Biochemist: The site on this nitrogen fixation protein from Alphaproteobacteria is mostly loop, with charged side chains scattered among greasy ones. How does a nanobody cover the greasy parts without stranding a charge away from water?

The target is: MTGKLCPSAQPDMAGAQVLGVHRPGQDVAYVAGTVPVTDAVLAATGDVPPTLVYRFAAPCAEKRCGHFDGERCQLATRIAAKLSPVETRLPACAIRKTCRWHGQEGSAACLRCPQVTTTITEENDPLRDVAFAAE

The starting nanobody is: QVQLQESGGGLVQAGGSLRLSCAASAANFKYLTMGWYRQAPGKERAAAAAATYDGYTFAADSVKGRFTISRDNAKNTVYLQMNSLKPEDTAVYYCAAWYGIGGEERYWGQGTQVTVSS

The predicted pose of the binder on its target:
């Protein structure tokens, strides 16, 4: 796989790996190295969607993804534009060199990335504004 | 792998109400977000409202207070209750589905016309 990685992927995407772990409502803690997505990882979350407990990375789906416009990931654009940074230094990240968001938005994406939860919850949080491009 | 079937569009007078339905056929619908986009003549398709599997709902500012989205996970169905309709709500309304916040191509229904007469 020679393409860019998405740092907010689903665990059933081809080539998926665990990027990090977080408690609900807290920023992600990135794991070191490559941690595969196993049945044990998925089973540990019970009835809770795995993306509430883990952050996953996988090759960007590009034209199959609703955020990718043929050239750029519009989710990354909205993250860099609309979210406040949650870091003052780049966090250690196993996928940065091949990350779609970093390649597109640079450090602006990375300083905001730890607050991203792939699953959207009922809590009032800024992710709602970046996930849904409204009229 | 996701198929969407919309219903409920039509002609309604301004100030009236209409309810759209969209049923999904999908494996693993627990991770599927469902919502409604609309495309008015001469405009790009834009999100009107969405509901996640775990109960979060979103509505565009232009429809907040007037449109209510709800979801019946047992039937894999999402509903859009549209009240206090205005002529500017006239559009083709599309059911859409996708997994979570990212990663996957959105699945689209065929669209249903909503026309609000003045």
């Amino acid at each position: 796989m020679t393409g860019k990685l998405c740092p907010s992927a689903q665990p059933d995407m081809a080539g998926a790996q665990v990027l990090g772990v977080h408690r609900p409502g807290q920023d992600v803690a990135y794991v070191a190295g490559t941690v595969p997505v196993t049945d044990a990882v998925l089973a540990a979350t019970g009835d809770v969607p795995p993306t509430l407990v883990y952050r996953f990375a996988a090759p960007c789906a590009e034209k199959r993804c609703g955020h990718f416009d043929g050239e750029r990931c519009q989710l990354a654009t909205r993250i860099a534009a609309k979210l406040s940074p949650v870091e003052t230094r780049l966090p250690a990240c196993a996928i940065r060199k091949t990350c779609r968001w970093h390649g597109q938005e640079g450090s602006a994406a990375c300083l905001r990335c730890p607050q991203v939860t792939t699953t959207i919850t009922e809590e009032n949080d800024p992710l709602r504004d970046v996930a849904f491009a409204a009229e | 792998q996701v198929q969407l079937q919309e219903s409920g569009g039509g002609l309604v007078q301004a100030g009236g109400s209409l309810r759209l339905s969209c049923a999904a056929s999908a494996a693993n619908f627990k991770y599927l977000t469902m919502g409604w986009y609309r495309q008015a003549p001469g405009k790009e398709r834009a999100a009107a409202a969405a509901a996640t599997y775990d109960g979060y709902t979103f509505a565009a500012d232009s429809v907040k207070g007037r449109f209510t989205i709800s979801r019946d996970n047992a039937k894999n169905t999402v509903y859009l209750q549209m009240n206090s309709l205005k002529p500017e709500d006239t559009a083709v309304y599309y059911c859409a589905a996708w997994y979570g916040i990212g990663g996957e191509e959105r699945y689209w229904g065929q669209g249903t016309q909503v026309t609000v007469s003045s």

Structural biologist: We can compare variants, each against the reference, meaning the best design so far. The structures and binding effects are presumably reasonable guesses from a prediction model, not measurements. Numbering runs sequentially along each chain, with no antibody scheme.

Biochemist: What does Y99R+E104D, in the binder's CDR3, do?

Structural biologist: The starting design has no reliable pose, so the old residues have no contacts to describe. Predicted affinity rises sharply, and this becomes the reference. R99 forms a salt bridge with target D12, and its backbone hydrogen-bonds to target Q10, against which both new residues rest. The charge pair plausibly anchors the loop, though the changes arrive together.

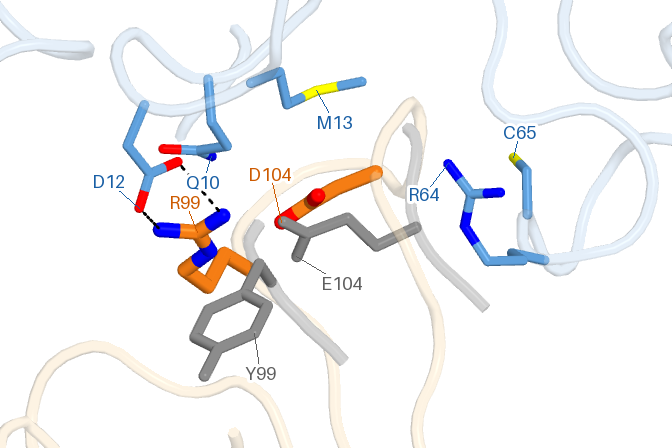
Y99R+E104D near target Q10, D12 and M13, with old side chains gray, new ones orange and target residues blue. These views use one predicted model apiece and draw its polar contacts as dashes; the discussion ignores those that don't recur across predictions.

Biochemist: E105 in CDR3 lies against target R64 and forms a salt bridge with it. What about E105W?

Structural biologist: Predicted affinity falls. Tryptophan still touches R64, but that contact apparently cannot replace the opposite charge.

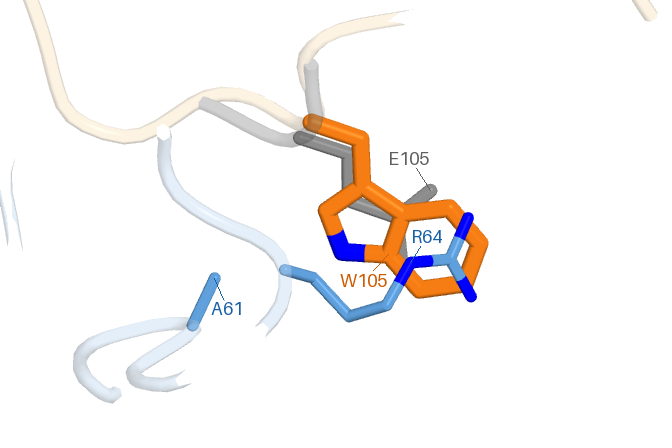
E105W beside target A61 and R64.

Biochemist: And G103D? That CDR3 glycine only grazes target C6, S8, A9, M13, C65 and H67.

Structural biologist: It lowers predicted affinity. Aspartate presses against target C6, M13, C60, A61 and C65, with hydrogen bonds to the backbones of S8 and A61. Meanwhile binder I101 loses its bond to target H67, and binder E105 and R106 lose contacts with target R64. In this pose, a charge in a largely nonpolar recess seems to disturb its neighbours.

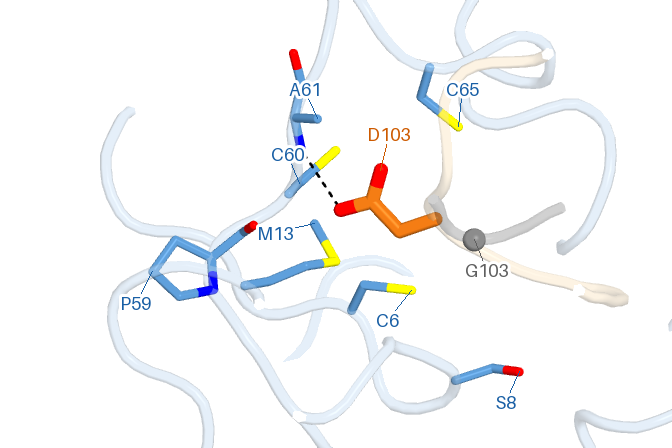
G103D among target C6, M13, C60, A61 and C65.

Biochemist: I101 in CDR3 nestles against target L75, T118, I120 and A131, and its backbone bonds to H67 and T118. Does I101V matter?

Structural biologist: Yes, predicted affinity drops. Valine keeps those partners, although binder T52 loses target I120. Slightly looser packing is possible, but the contacts explain little.

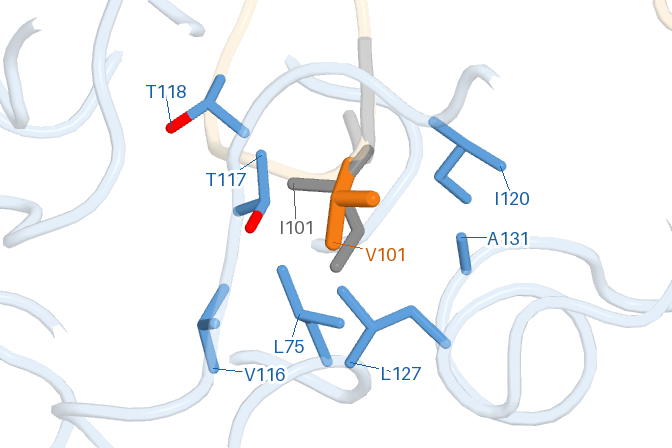
I101V near target L75, T118, I120 and A131.

Biochemist: Take A50P+D104Q. A50 in CDR2 touches target F132, and D104 touches target Q10.

Structural biologist: Predicted affinity falls steeply, and no dependable pose remains. Proline could distort the strand, or the loop could miss its acid; the pair doesn't separate these.

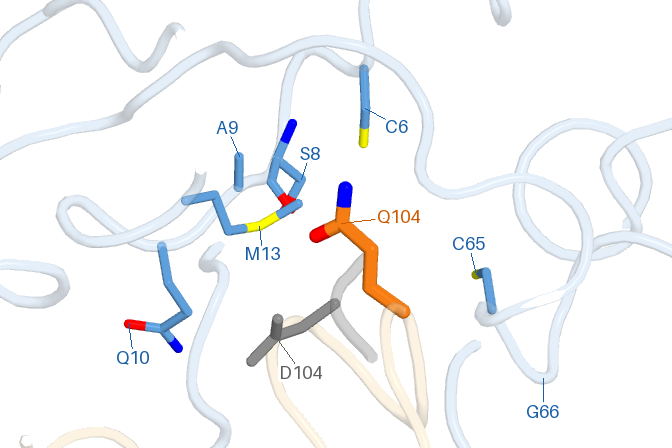
D104Q near target S8, Q10 and M13.

Biochemist: How about Y53R+G103K? Y53 in CDR2 rests on target T119, while G103 brushes the recess around target C6 and M13.

Structural biologist: There is a large fall in predicted affinity, again without a trustworthy pose. Both changes add long, positive side chains that are costly to bury, and either could be responsible.

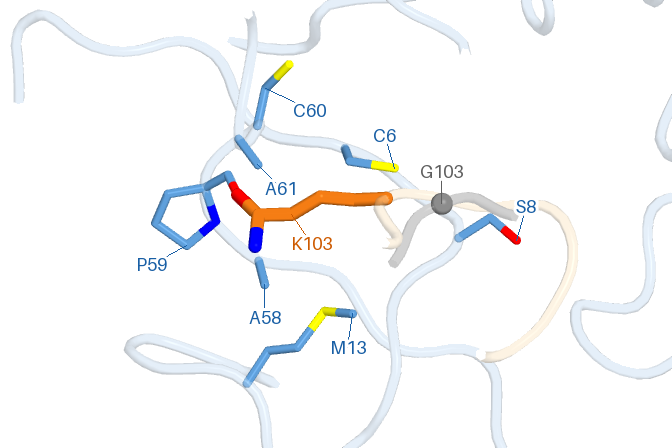
G103K near target C6, M13 and C60.

Biochemist: D54 in CDR2 sits against target T121. What happens with D54N?

Structural biologist: Predicted affinity rises, and N54 joins the reference. It makes only glancing contact with target I120, so new packing hardly accounts for this. Removing a negative charge near target E122 and E123 may relieve repulsion.

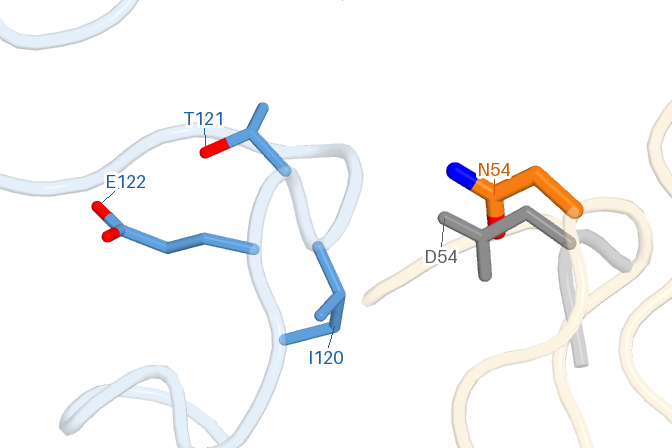
D54N beside target I120, T121 and E122.

Biochemist: And G103D on this reference, where the glycine skims target C6, S8, M13 and C65?

Structural biologist: The result is a fall in predicted affinity. Aspartate touches target M13 and bonds backbone to backbone with S8. Binder I101 gains target V116, but binder R99 loses its hydrogen bond to target Q10. Fitting the side chain here still seems to cost contacts nearby.

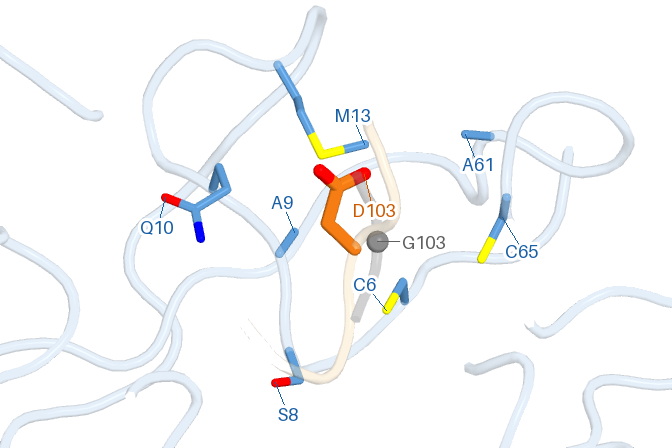
G103D near target S8, Q10 and M13.

Biochemist: Consider Y56F+E105W. Y56 in CDR2 lies along target I120, T121, E122 and E123, and E105 meets target R64.

Structural biologist: Predicted affinity drops a long way. F56 retains only E122 and E123, while W105 stays on R64. Binder Y31 and A47 lose hydrogen bonds to the target, and binder I101 loses target L127. E105W was unfavorable alone earlier; the missing hydroxyl may add to that, but it isn't isolated.

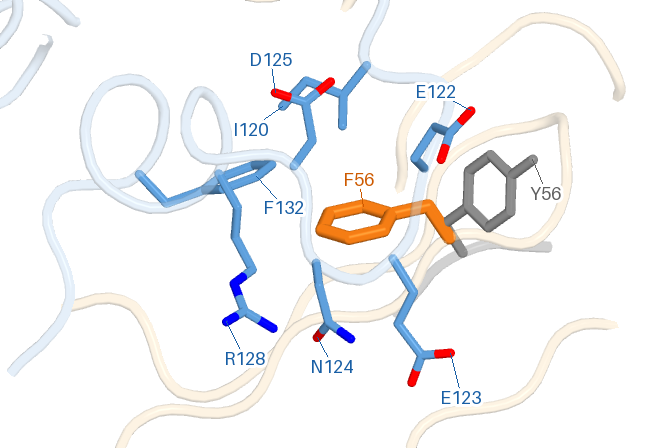
Y56F near target I120, E122 and E123.

Biochemist: What of T33D+I101V? T33 in CDR1 touches target F132, and I101 sits among target L75, T118, I120, L127 and A131, with backbone bonds to H67 and T118.

Structural biologist: Together they raise predicted affinity, and both enter the reference. D33 has no lasting target contact. V101 keeps L75, I120 and the T118 bond, and its backbone now bonds to target S8. Binder G102 takes up target H67, and binder T57 bonds to target R128. The loops seem to resettle. Valine alone was unfavorable in an earlier reference, so context probably matters, but neither change can claim the gain.

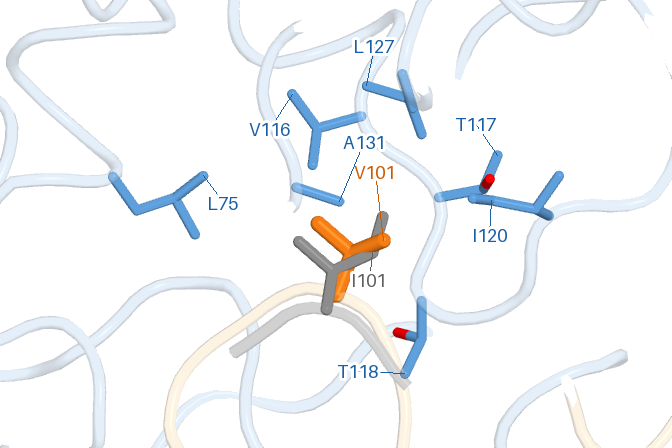
I101V among target L75, T118, I120 and L127.

Biochemist: F58 in CDR2 contacts target I120, R128 and F132. How does F58N fare?

Structural biologist: Predicted affinity falls heavily. Asparagine keeps F132 and hydrogen-bonds to target D129, but gives up I120 and R128, and binder Y56 also leaves I120. An exposed hydrogen bond is probably poor payment for a ring covering a greasy patch.

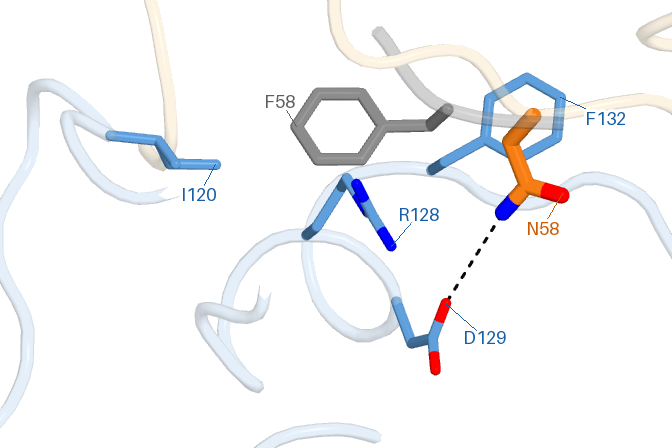
F58N with target I120, R128, D129 and F132.

Biochemist: And Y31K+A50G? Y31 in CDR1 leans on target P49, and A50 on target F132.

Structural biologist: Down goes predicted affinity. Lysine finds no steady partner, glycine scarcely reaches F132, and binder Y56 loses target I120. Both changes remove nonpolar contact, so either may contribute.

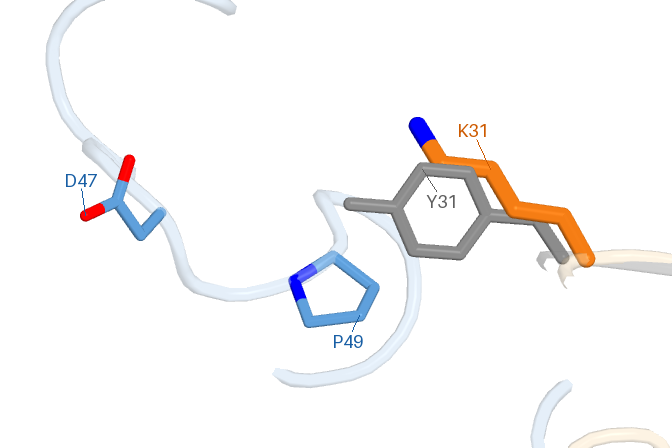
Y31K near target D47 and P49.

Biochemist: What if F58, against target I120, R128 and F132, stays hydrophobic with F58V?

Structural biologist: Predicted affinity falls, though less than with asparagine. Valine reaches only F132. Binder A60 picks up target E135, but binder A47, Y56 and W98 lose contacts with target A133, I120 and F132, respectively. Both substitutions suggest that the ring's reach matters as well as its greasiness.

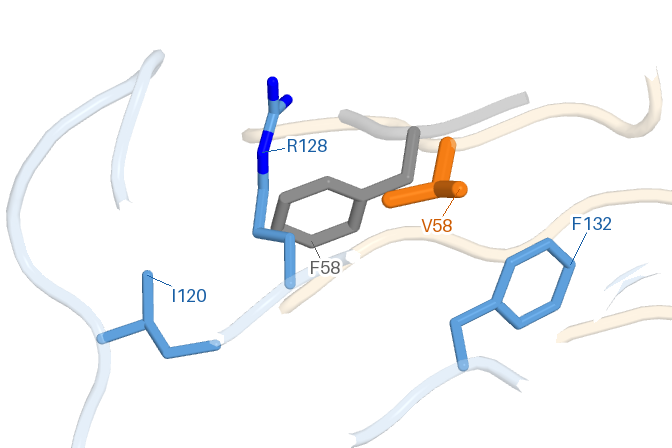
F58V beside target I120, R128 and F132.

Biochemist: Y56 now spans target I120 through E123 and hydrogen-bonds to the T121 backbone. What does Y56H do?

Structural biologist: It brings predicted affinity down. Histidine keeps that bond and the contacts from T121 through E123, but misses I120, as do binder N54 and F58 now. Binder Y31 gains target V48. The smaller, more polar ring probably covers I120 less well.

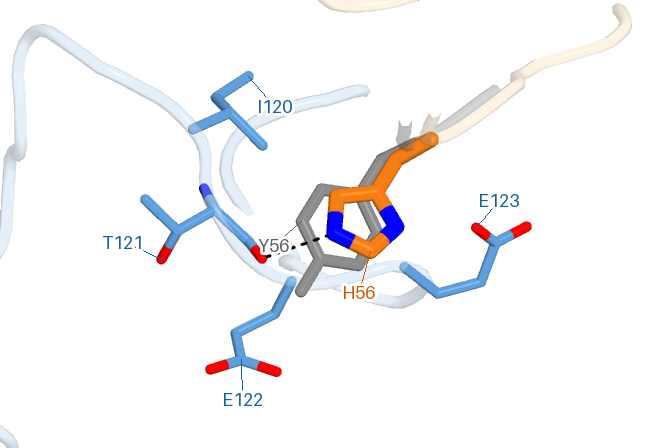
Y56H along target I120, T121, E122 and E123.

Biochemist: Try R99N+G103M. R99 holds target Q10 and D12, and G103 has a backbone bond to target S8.

Structural biologist: Predicted affinity plunges. N99 keeps Q10 but loses the D12 salt bridge. Methionine keeps the S8 bond and fills the recess lined by target C6, M13, C60 and C65. Binder D104 trades target Q10 for G66, binder R106 loses its bond to target R64, and binder Y56 leaves target I120. The lost charge pair, crowding, or both could outweigh the added packing.

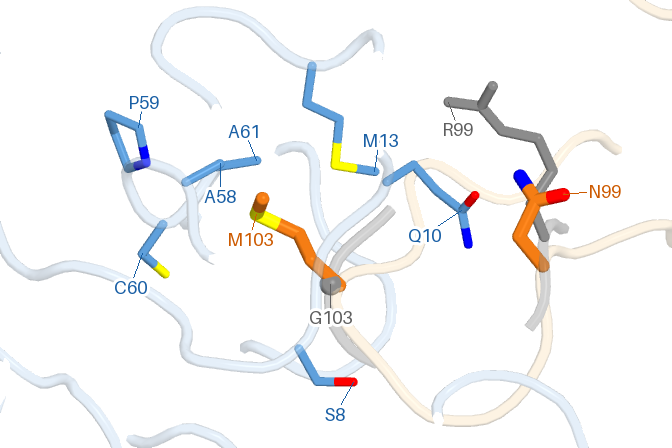
R99N+G103M near target S8, Q10, M13 and C60.

Biochemist: R99Y+D104E restores the starting residues. Both current ones touch target Q10, and R99 pairs with target D12. What follows?

Structural biologist: A large drop in predicted affinity. Both replacements still touch Q10, but the salt bridge is gone. Binder A47 and Y56 lose contacts too, although binder R106 gains a bond to target H67. Both variants that remove R99 fare poorly, which fits a role for D12, though neither changes it alone.

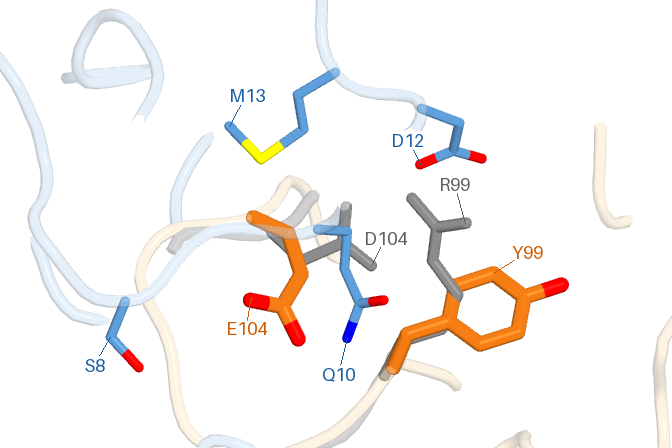
R99Y+D104E near target Q10, D12 and M13.

Biochemist: What about G103D in the present reference, where the glycine's backbone bonds to target S8?

Structural biologist: Here predicted affinity rises, and the change is kept. D103 lies against target G66 and H67, with a backbone bond to G66. Binder Y56 gains target F132 and binder F58 gains target A134. In exchange, Y56 loses target T121, binder T57 loses target R128, and binder K64 comes near that like-charged arginine. In the earlier references the aspartate faced M13; with D33 and V101 present, it apparently finds a more accommodating position.

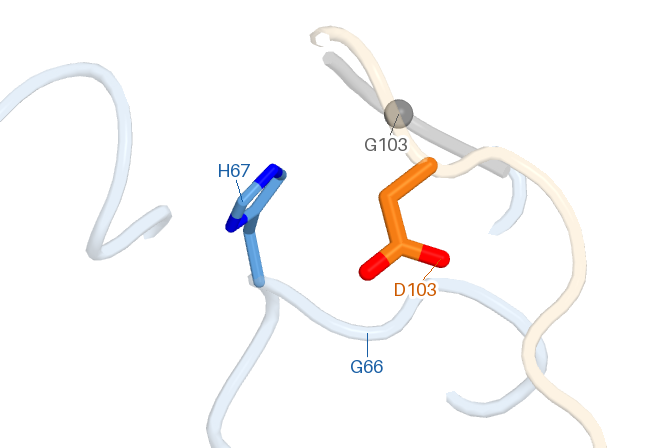
G103D beside target G66 and H67, with the old binder laid onto the new pose.

Biochemist: Which design is best overall?

Structural biologist: That one, T33D+D54N+Y99R+I101V+G103D+E104D. Its predicted affinity is far above the start's, and its modelled interface is confident.

Its sequence is: QVQLQESGGGLVQAGGSLRLSCAASAANFKYLDMGWYRQAPGKERAAAAAATYNGYTFAADSVKGRFTISRDNAKNTVYLQMNSLKPEDTAVYYCAAWRGVGDDERYWGQGTQVTVSS

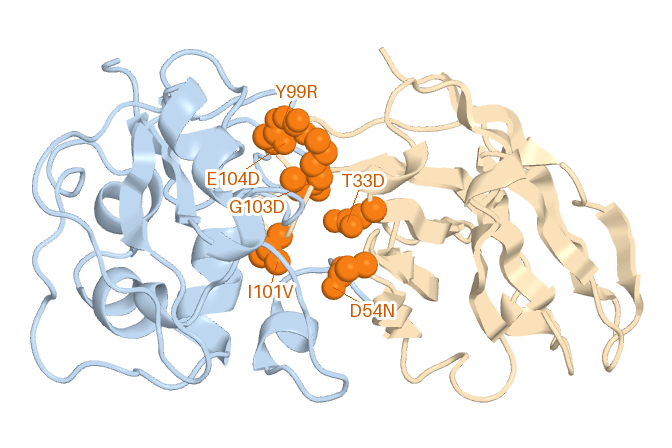
The whole final complex, with the target pale blue, the binder pale orange and side chains that differ from the start as orange spheres.

Biochemist: So what does this target want from a binder?

Structural biologist: The predictions favor charge pairs flanking a closely fitted CDR3: binder R99 against target D12, and binder E105 against target R64. Between them, a branched hydrophobic residue at binder 101 meets target L75 and I120, while the loop's backbone bonds to target S8, H67 and T118.

In CDR2 they favor large aromatic rings at 56 and 58 over target I120, R128 and F132, and neutral asparagine at 54 near the target's acidic stretch. Binder A50 and W98 also cover F132, and framework R38 pairs with target E135, though none of these is changed alone.

The predictions argue against shrinking those rings, giving up either CDR3 charge pair, or forcing a side chain from binder 103 into the recess by target M13. Aspartate there is favored only when it lies by target G66 and H67, so a change that fails in one setting can deserve another look once its neighbours change.